# A nanobody against a FeoA-like domain

The starting design is a 113-residue nanobody set against a FeoA-like domain-containing protein from Bacillota, a family associated with ferrous iron transport.

Target: MLPTLSSLSPGQSARVRGLLPGCPMYRRFQDLGLIEGTLVRCLMKSPLGDPKAYLIRGAVIALRKSDSDTVTVDPAADAVPFMPTEQAVPHGAV

Starting nanobody: DVQLVESGGGLVQPGGSLRLSCAASESISSDTLMAWYRQGPGEQRELVAVIVGETNIYYADSVKGRFTISRDNAKNMVYLLMSNLRPEDTAVYYCNRDDLGPWGQGTQVTVSS

Backbone model:
């Protein structure tokens, strides 16, 4: 069973693997940057559990399960380093 | 086709407070996700806060405990109350919907001693 964006709970991240064949929103999702390798984070869900809000390339989009099920993902445990590197990074890193 | 206009920015000293307003040109469903973003000098736009309905709220870690997002659907308004402001909060602030309609001009917040 291939995980989709729908499988993310708030706080979880994943990288997009691709869009399912026949996705009704194919062009829209590509324009939003839901393409292979894009990091997506689930931020919150509605009180009824659907839709969920996702952070995609710096913007927040709400997607219902029927749409988020069309986006396959590779679970990313955490795309941001756990170690505090901001004090150790060279000038201009932020 | 909803137009969003940000206001309420200004110059404030560190530790100060401001309330930003986002006025919608027509009624927005209470179920519509509304969000505040900001863009500092030479930086990418970043998410600040999200509200869905009246009580389903998310804050970026950098503003948690200092900023409060709220909405008044009768007035077609979304607010961002900013308290204990810091120089790093200096940015142009924007609001937008979950369908990412056109970005407005934003409202400048400058925190300087």
């Amino acid at each position: 069973m291939l995980p989709t964006l729908s499988s993310l709970s708030p706080g979880q991240s994943a990288r997009v693997r691709g869009l399912l064949p026949g996705c009704p929103m194919y062009r829209r999702f590509q324009d939003l940057g839901l393409i292979e390798g894009t990091l997506v984070r689930c931020l919150m869900k509605s009180p009824l559990g659907d839709p969920k809000a996702y952070l995609i390339r710096g913007a927040v989009i709400a997607l219902r399960k029927s749409d988020s099920d069309t986006v396959t993902v590779d679970p990313a445990a955490d795309a941001v380093p756990f170690m505090p590197t901001e004090q150790a990074v060279p000038h201009g890193a932020v | 086709d909803v137009q969003l206009v940000e206001s309420g920015g200004g110059l404030v000293q560190p530790g100060g407070s401001l309330r930003l307003s986002c006025a919608a040109s027509e009624s927005i469903s209470s179920d519509t996700l509304m969000a505040w973003y900001r863009q500092g000098p030479g930086e990418q736009r970043e998410l600040v806060a999200v509200i869905v309905g009246e009580t389903n709220i998310y804050y970026a870690d950098s503003v948690k405990g200092r900023f409060t997002i709220s909405r008044d659907n009768a007035k077609n308004m979304v607010y961002l109350l900013m308290s204990n402001l810091r120089p790093e909060d200096t940015a142009v602030y924007y609001c937008n919907r979950d369908d990412l309609g056109p970005w407005g001009q934003g409202t400048q917040v400058t925190v300087s001693s």

Nothing here has been assayed: the structures and their consequences for binding are all computed. Residues are numbered sequentially along each chain, without an antibody numbering scheme.

The nanobody lies across the target's strands. Its L33, L47 and V50 gather around target V60, while its Y37 touches target A59 and hydrogen-bonds to the V60 backbone. In CDR2, V50, V52 and N56 cover target M44, N56 bonds to the backbone of target K45, and Y58 rests on target L43. In CDR3, D98 meets target A62, the D99 backbone bonds to target R28 on a helix, and L100 lies against target A59 and I61.

## The flanks of the strand surface

Under Y58N, the interface is predicted to become much weaker. The binder's tyrosine lies against target L43, whereas the mutant has no reliable pose. A small polar amide is probably a poor cover for an exposed leucine.

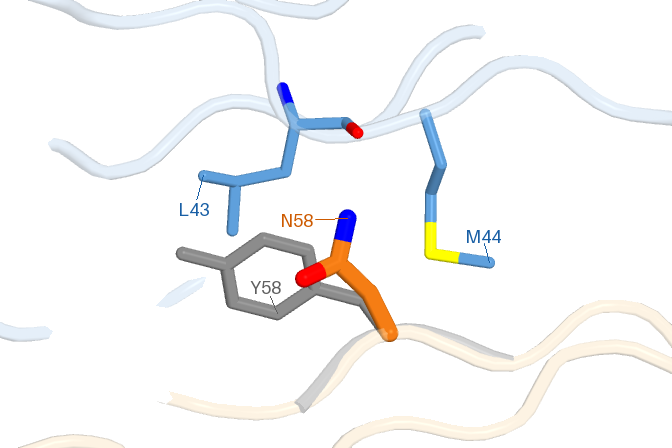
Y58N laid onto the earlier pose near target L43 and M44, with the old side chain gray, the new one orange and target residues blue. In every panel, a dashed line is a polar contact in that particular model; the text follows the consensus of the predictions, so the two can differ.

For the mutant combining L33H, V50I and D99N, the computed verdict is a severely impaired binder. Originally, binder L33 and V50 share target V60, V50 also covers target M44, and the D99 backbone reaches target R28. No convincing pose remains, and the three substitutions cannot be judged separately.

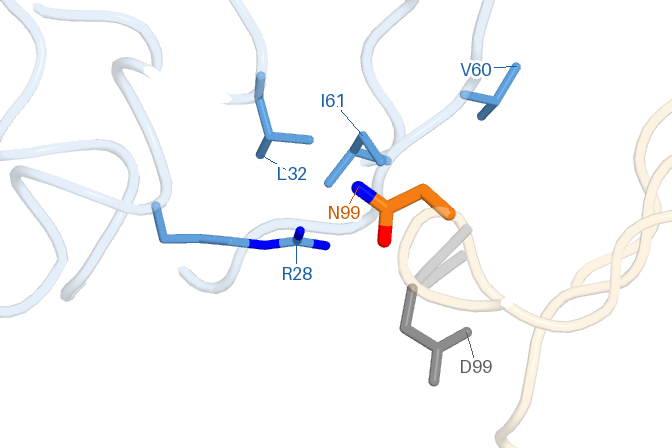
D99N laid onto the earlier pose, with target R28, L32, V60 and I61.

D99F alone is predicted to hurt binding badly, again leaving the placement uncertain. The binder's bond to target R28 comes from its backbone, which phenylalanine also has, so the old contact does not explain this. Possibly there is too little room for a ring.

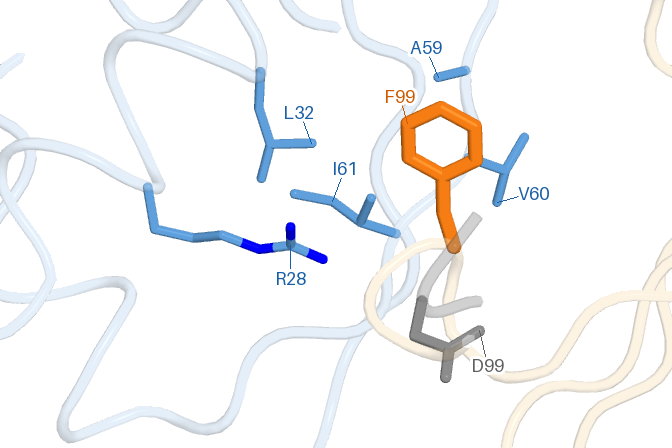
D99F with target R28, L32, A59, V60 and I61.

With Y58D, the modelled interface becomes far weaker and no dependable pose emerges. Like asparagine, aspartate takes away the ring that covers target L43, and it also brings a charge to a greasy spot.

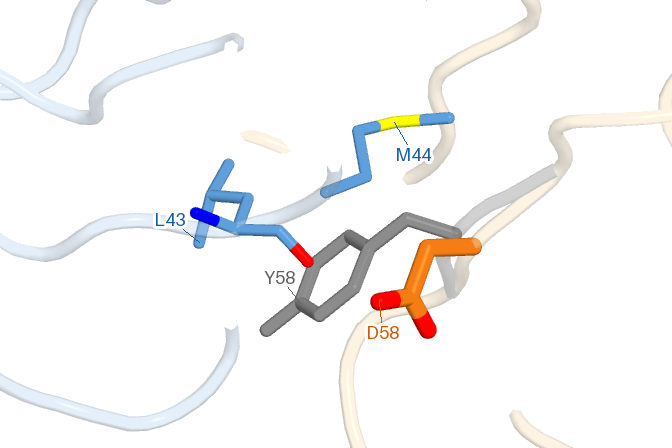
Y58D laid onto the earlier pose, with target L43 and M44.

The mutant carrying L33R, I57L and D98S comes out as a much poorer binder in prediction. Its parent has L33 on target V60, D98 on target A62 and I57 just grazing target M44; the mutant cannot be placed with confidence. Arginine in a hydrophobic cluster is a plausible culprit, though it is not tested alone.

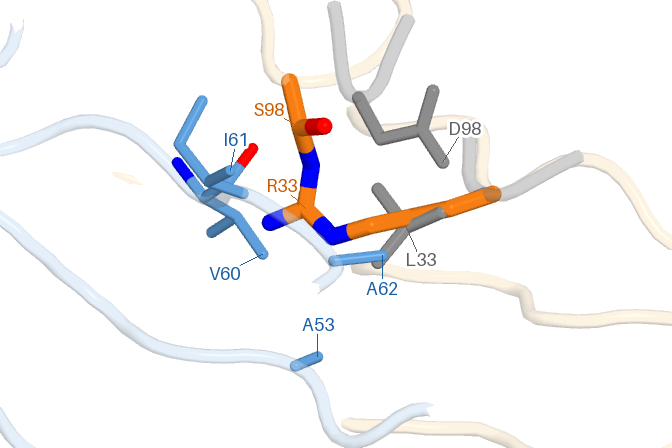
L33R and D98S laid onto the earlier pose, with target A53, V60, I61 and A62.

## CDR2 and its neighbours

V52M is predicted to help binding. The binder's valine sits on target M44, while methionine reaches S46, in the loop following that strand. A longer, flexible side chain seems able to fill space beyond valine's reach. This becomes the best design so far, and the next mutants inherit M52.

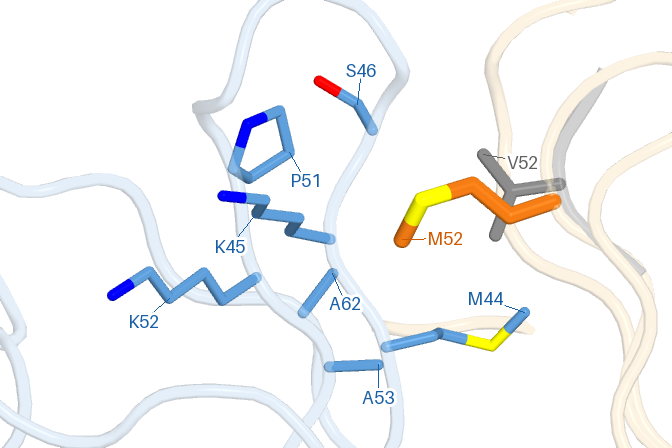
V52M with target M44, K45, S46, P51, K52, A53 and A62.

Under I57L, Y58H and L100I together, the interface is expected to weaken. Binder position 57 still only brushes target M44, and H58 keeps the tyrosine's contacts with target L43 and M44. The clearest change is at 100, where isoleucine leaves target A59 and I61 for L32. Losing that strand contact may matter, as may the more polar ring at 58.

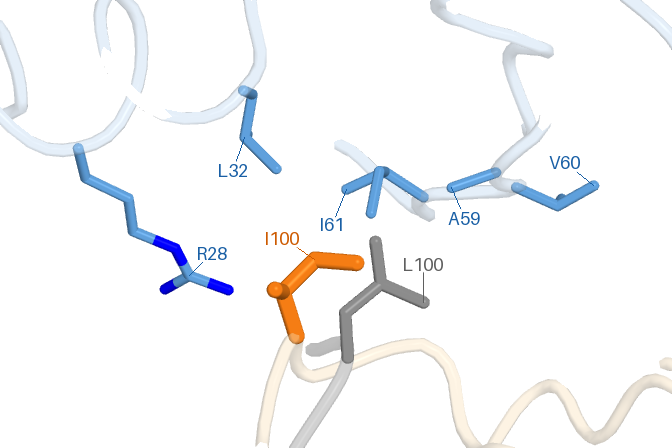
L100I with target R28, L32, A59, V60 and I61.

For L33W, N56F and L100Y combined, the prediction is a greatly impaired binder. The pose shifts. Binder W33 leaves target V60 and spreads over M44, K45, S46, A53 and A62. F56 gives up target M44 and the K45 backbone for P47, and Y100 trades target A59 and I61 for L32. Binder M52 also gains target P47, and D98 a backbone bond with target A62. The added bulk appears to displace the nanobody, and the new contacts do not compensate.

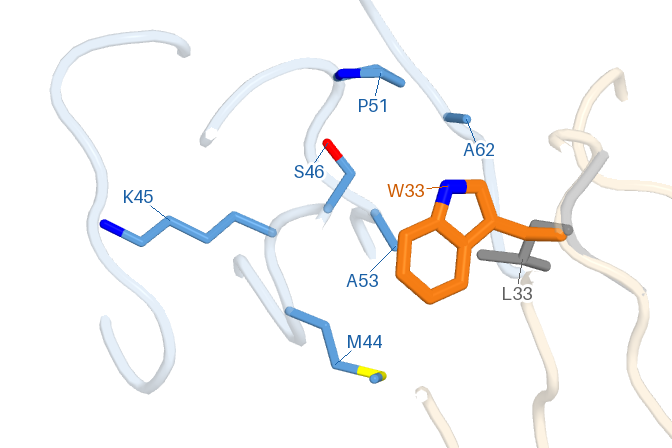
L33W with target M44, K45, S46, P51, A53 and A62, the old binder laid onto the new pose.

Combining V50I, Y58D and L100Q is computed to hurt binding severely. In a shifted pose, binder I50 adds target L43 to M44 and V60, and D98 bonds to the target A62 backbone. But D58 loses target L43 and scarcely meets M44, while Q100 abandons target A59 and I61 and only skims R28. Y58D is very damaging alone in the starting design, so it may account for much of this.

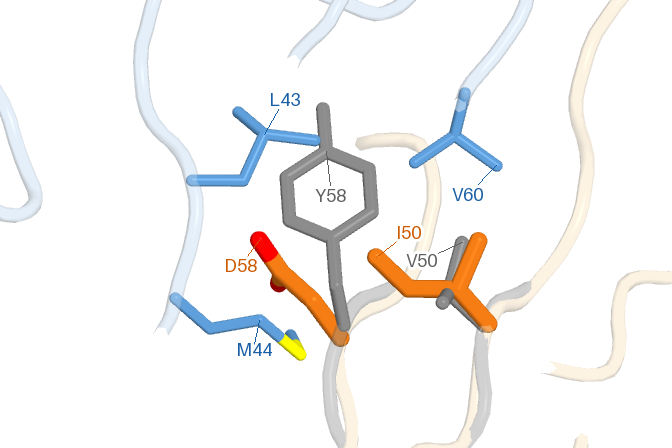
V50I and Y58D with target L43, M44 and V60, the old binder laid onto the new pose.

## Along the strand at target V60 to A62

Under D98N, the predicted interface is neither stronger nor weaker. The binder's asparagine keeps the contact with target A62 and adds a hydrogen bond to its backbone. The similarly sized amide seems an even exchange here, and the best design so far retains aspartate.

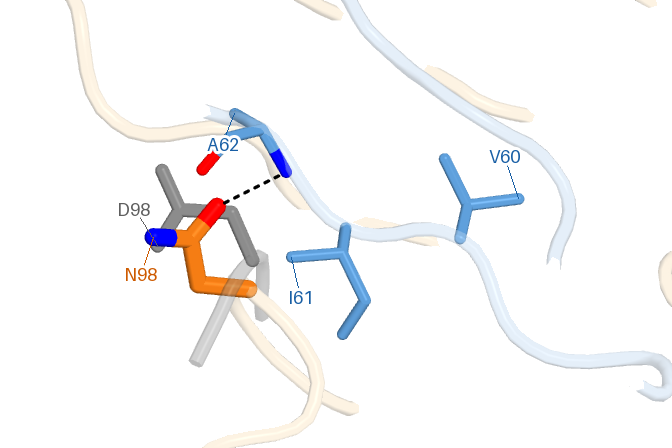
D98N with target V60, I61 and A62.

The D98Y mutant is modelled as an impaired binder. Tyrosine loses target A62 and makes only glancing contact with V60 and I61. A position this close to the target's strand probably suits a short side chain.

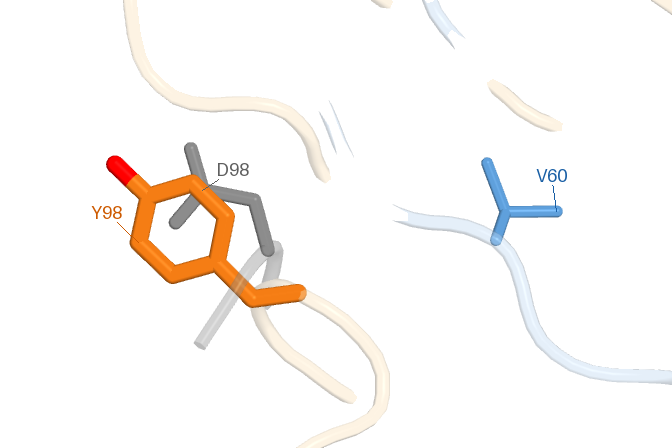
D98Y with target V60, the old binder laid onto the new pose.

## The two loops, from target P47 to the helix

V50M, N56Y and D99E together are predicted to do heavy damage to binding. The pose moves, and binder M50 adds target A53 to M44 and V60. Y56 stays on target M44 and reaches P47 but loses the K45 bond. E99 loses the bond to target R28, making only faint contacts there and nearby, and binder L100 comes off target I61. All three side chains grow, so crowding is a reasonable guess.

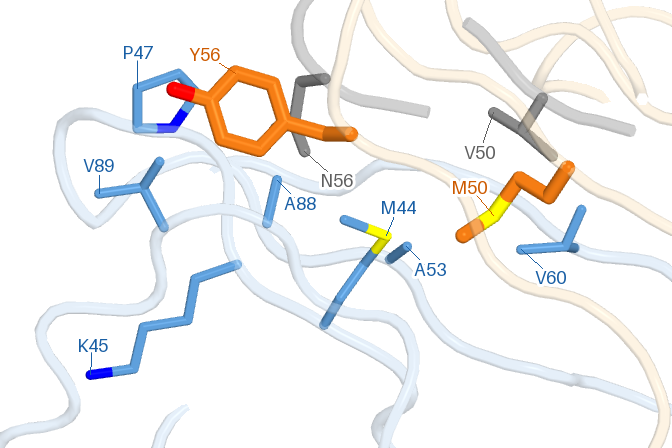
N56Y and V50M with target M44, K45, P47, A53, V60, A88 and V89.

With N56K, the interface is expected to become weaker. Lysine leaves target M44 and the K45 backbone for S46 and P47. Across the interface, binder D99 loses target R28 and L100 loses target I61, suggesting that a long side chain here disturbs the seating of CDR3.

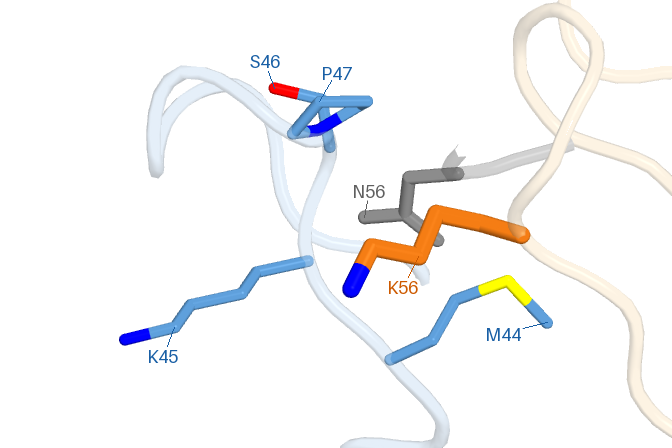
N56K with target M44, K45, S46 and P47.

For the mutant with I28L, D99G and L100F, the computed verdict is an improved binder. Binder position 28 makes no lasting contact before or after. G99 gives up the bond to target R28 and just brushes V60 and I61. F100 leaves target A59, keeps I61, and extends to M25, R28, L32 and L63, a largely hydrophobic patch between helix and strand. In CDR1, binder D31 gains a hydrogen bond to target S46, contact with P51 and a salt bridge with R64.

The ring filling that patch is an attractive explanation, perhaps with glycine letting the loop adjust, but no substitution is isolated. All three join M52 in the best design so far.

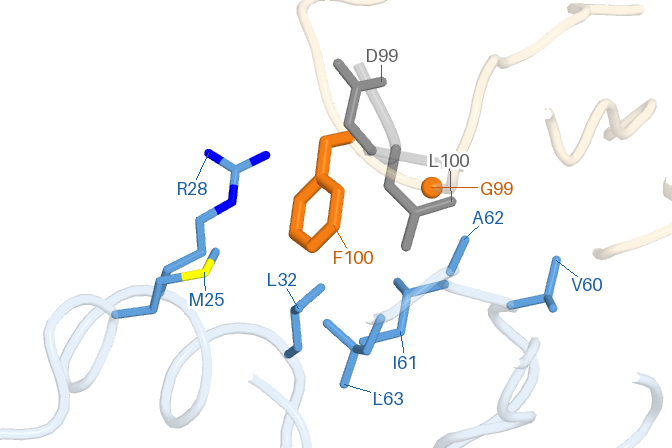
L100F and D99G with target M25, R28, L32, V60, I61, A62 and L63.

On this background, D98N is predicted to hurt binding. The binder's aspartate now lies on target A62 and pairs with it backbone to backbone. Asparagine still bonds to that backbone and adds target I61, while binder G99 gains a backbone bond with target V60. However, binder D31 loses target S46 and P51, and F100 loses target L63. Those losses may explain why a previously neutral substitution now has a cost.

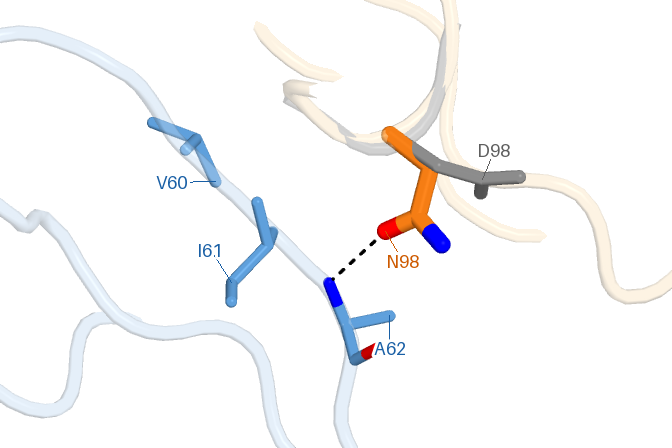
D98N with target V60, I61 and A62, the old binder laid onto the new pose.

## The rim of the interface

Under T55R, the modelled interface is about as strong as before. Neither side chain holds a contact with the target, so the extra length and charge presumably go into solvent. T55 stays.

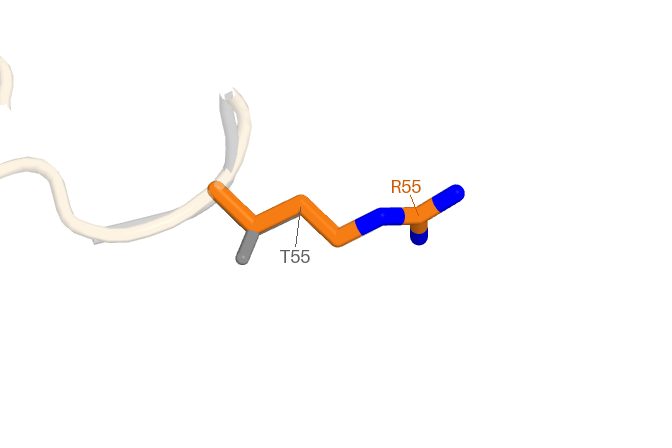
T55R, with no target residue close enough to draw.

The N56G mutant is predicted to be an equivalent binder and is not carried forward. Glycine loses the bond to the target K45 backbone and hardly meets M44. That bond is apparently dispensable here, which points to bulk or charge as lysine's problem earlier.

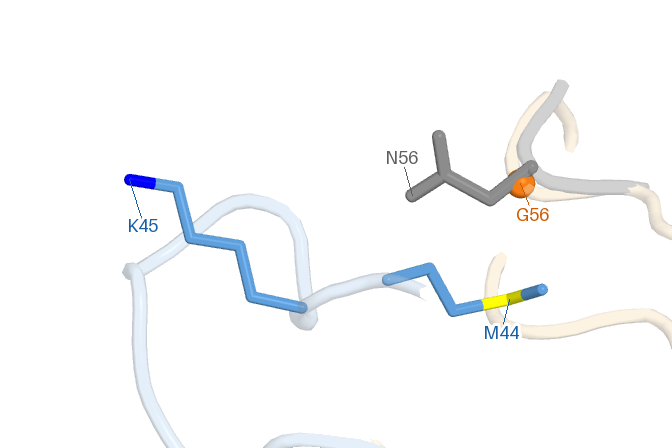
N56G with target M44 and K45.

G101S is computed to neither help nor hurt binding. Binder position 101 stays clear of the target, and although neighbouring F100 loses target L63, that loss alone seems tolerable. Glycine is retained.

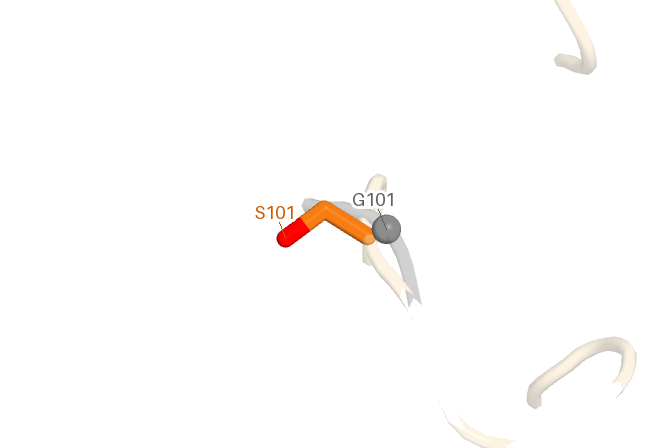
G101S, the old binder laid onto the new pose, with no target residue close enough to draw.

With N56G, D98N and G101S combined, the interface is predicted to weaken. Binder G56 again loses the target K45 bond and most contact with M44, and S101 stays away from the target. As the pose shifts, N98 leaves target A62 and only grazes V60 and I61, binder D31 loses target S46 and P51, and binder L33 loses target A53. D98N is the likeliest cause, being the only one of these that is harmful alone on this background.

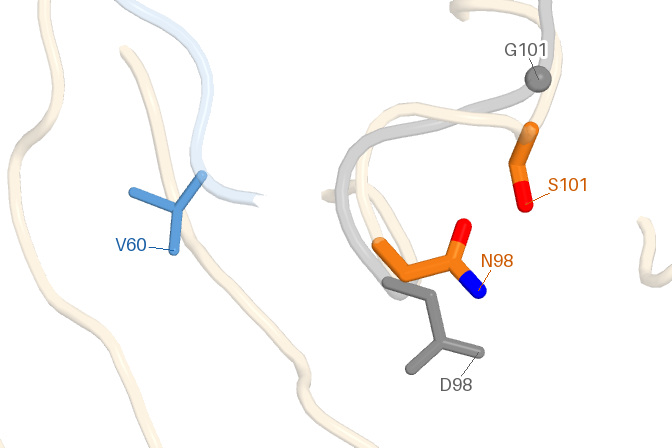
D98N and G101S with target V60, the old binder laid onto the new pose.

## What this target wants from a binder

The best design overall carries I28L, V52M, D99G and L100F. It is predicted to bind far better than the start, with moderate confidence in the modelled interface.

Final nanobody: DVQLVESGGGLVQPGGSLRLSCAASESLSSDTLMAWYRQGPGEQRELVAVIMGETNIYYADSVKGRFTISRDNAKNMVYLLMSNLRPEDTAVYYCNRDGFGPWGQGTQVTVSS

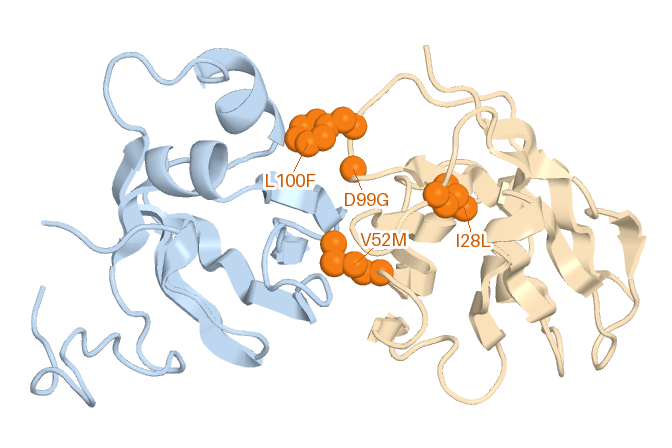
The final complex, target pale blue and binder pale orange, with side chains that differ from the start as orange spheres.

The predictions favor hydrophobic cover for the target's strands: binder L33, L47 and V50 around target V60, Y37 bonding to its backbone, and a ring at binder 58, preferably tyrosine, over target L43. At binder 52 they favor a long, flexible methionine, which finally spans target M44, K45, S46 and P51. Beside it, binder S30 meets target P47, and D31 supplies an acid for target R64 and a hydrogen bond to S46.

In CDR3, they favor a short aspartate at 98 against target A62, followed by glycine and phenylalanine, the ring lying among target M25, R28, L32, I61 and L63. The evidence supports that last pair only together, alongside I28L.

Binder 55 and 101 tolerate the substitutions tried, and 56 can shrink. The predictions disfavor small polar residues at binder 58, rings at 98 or 99, and lysine at 56. Changes at 33 and 50, and rings at 56, fare badly too, though only tested in combination. An added contact counts for little when the nanobody loses its seating elsewhere.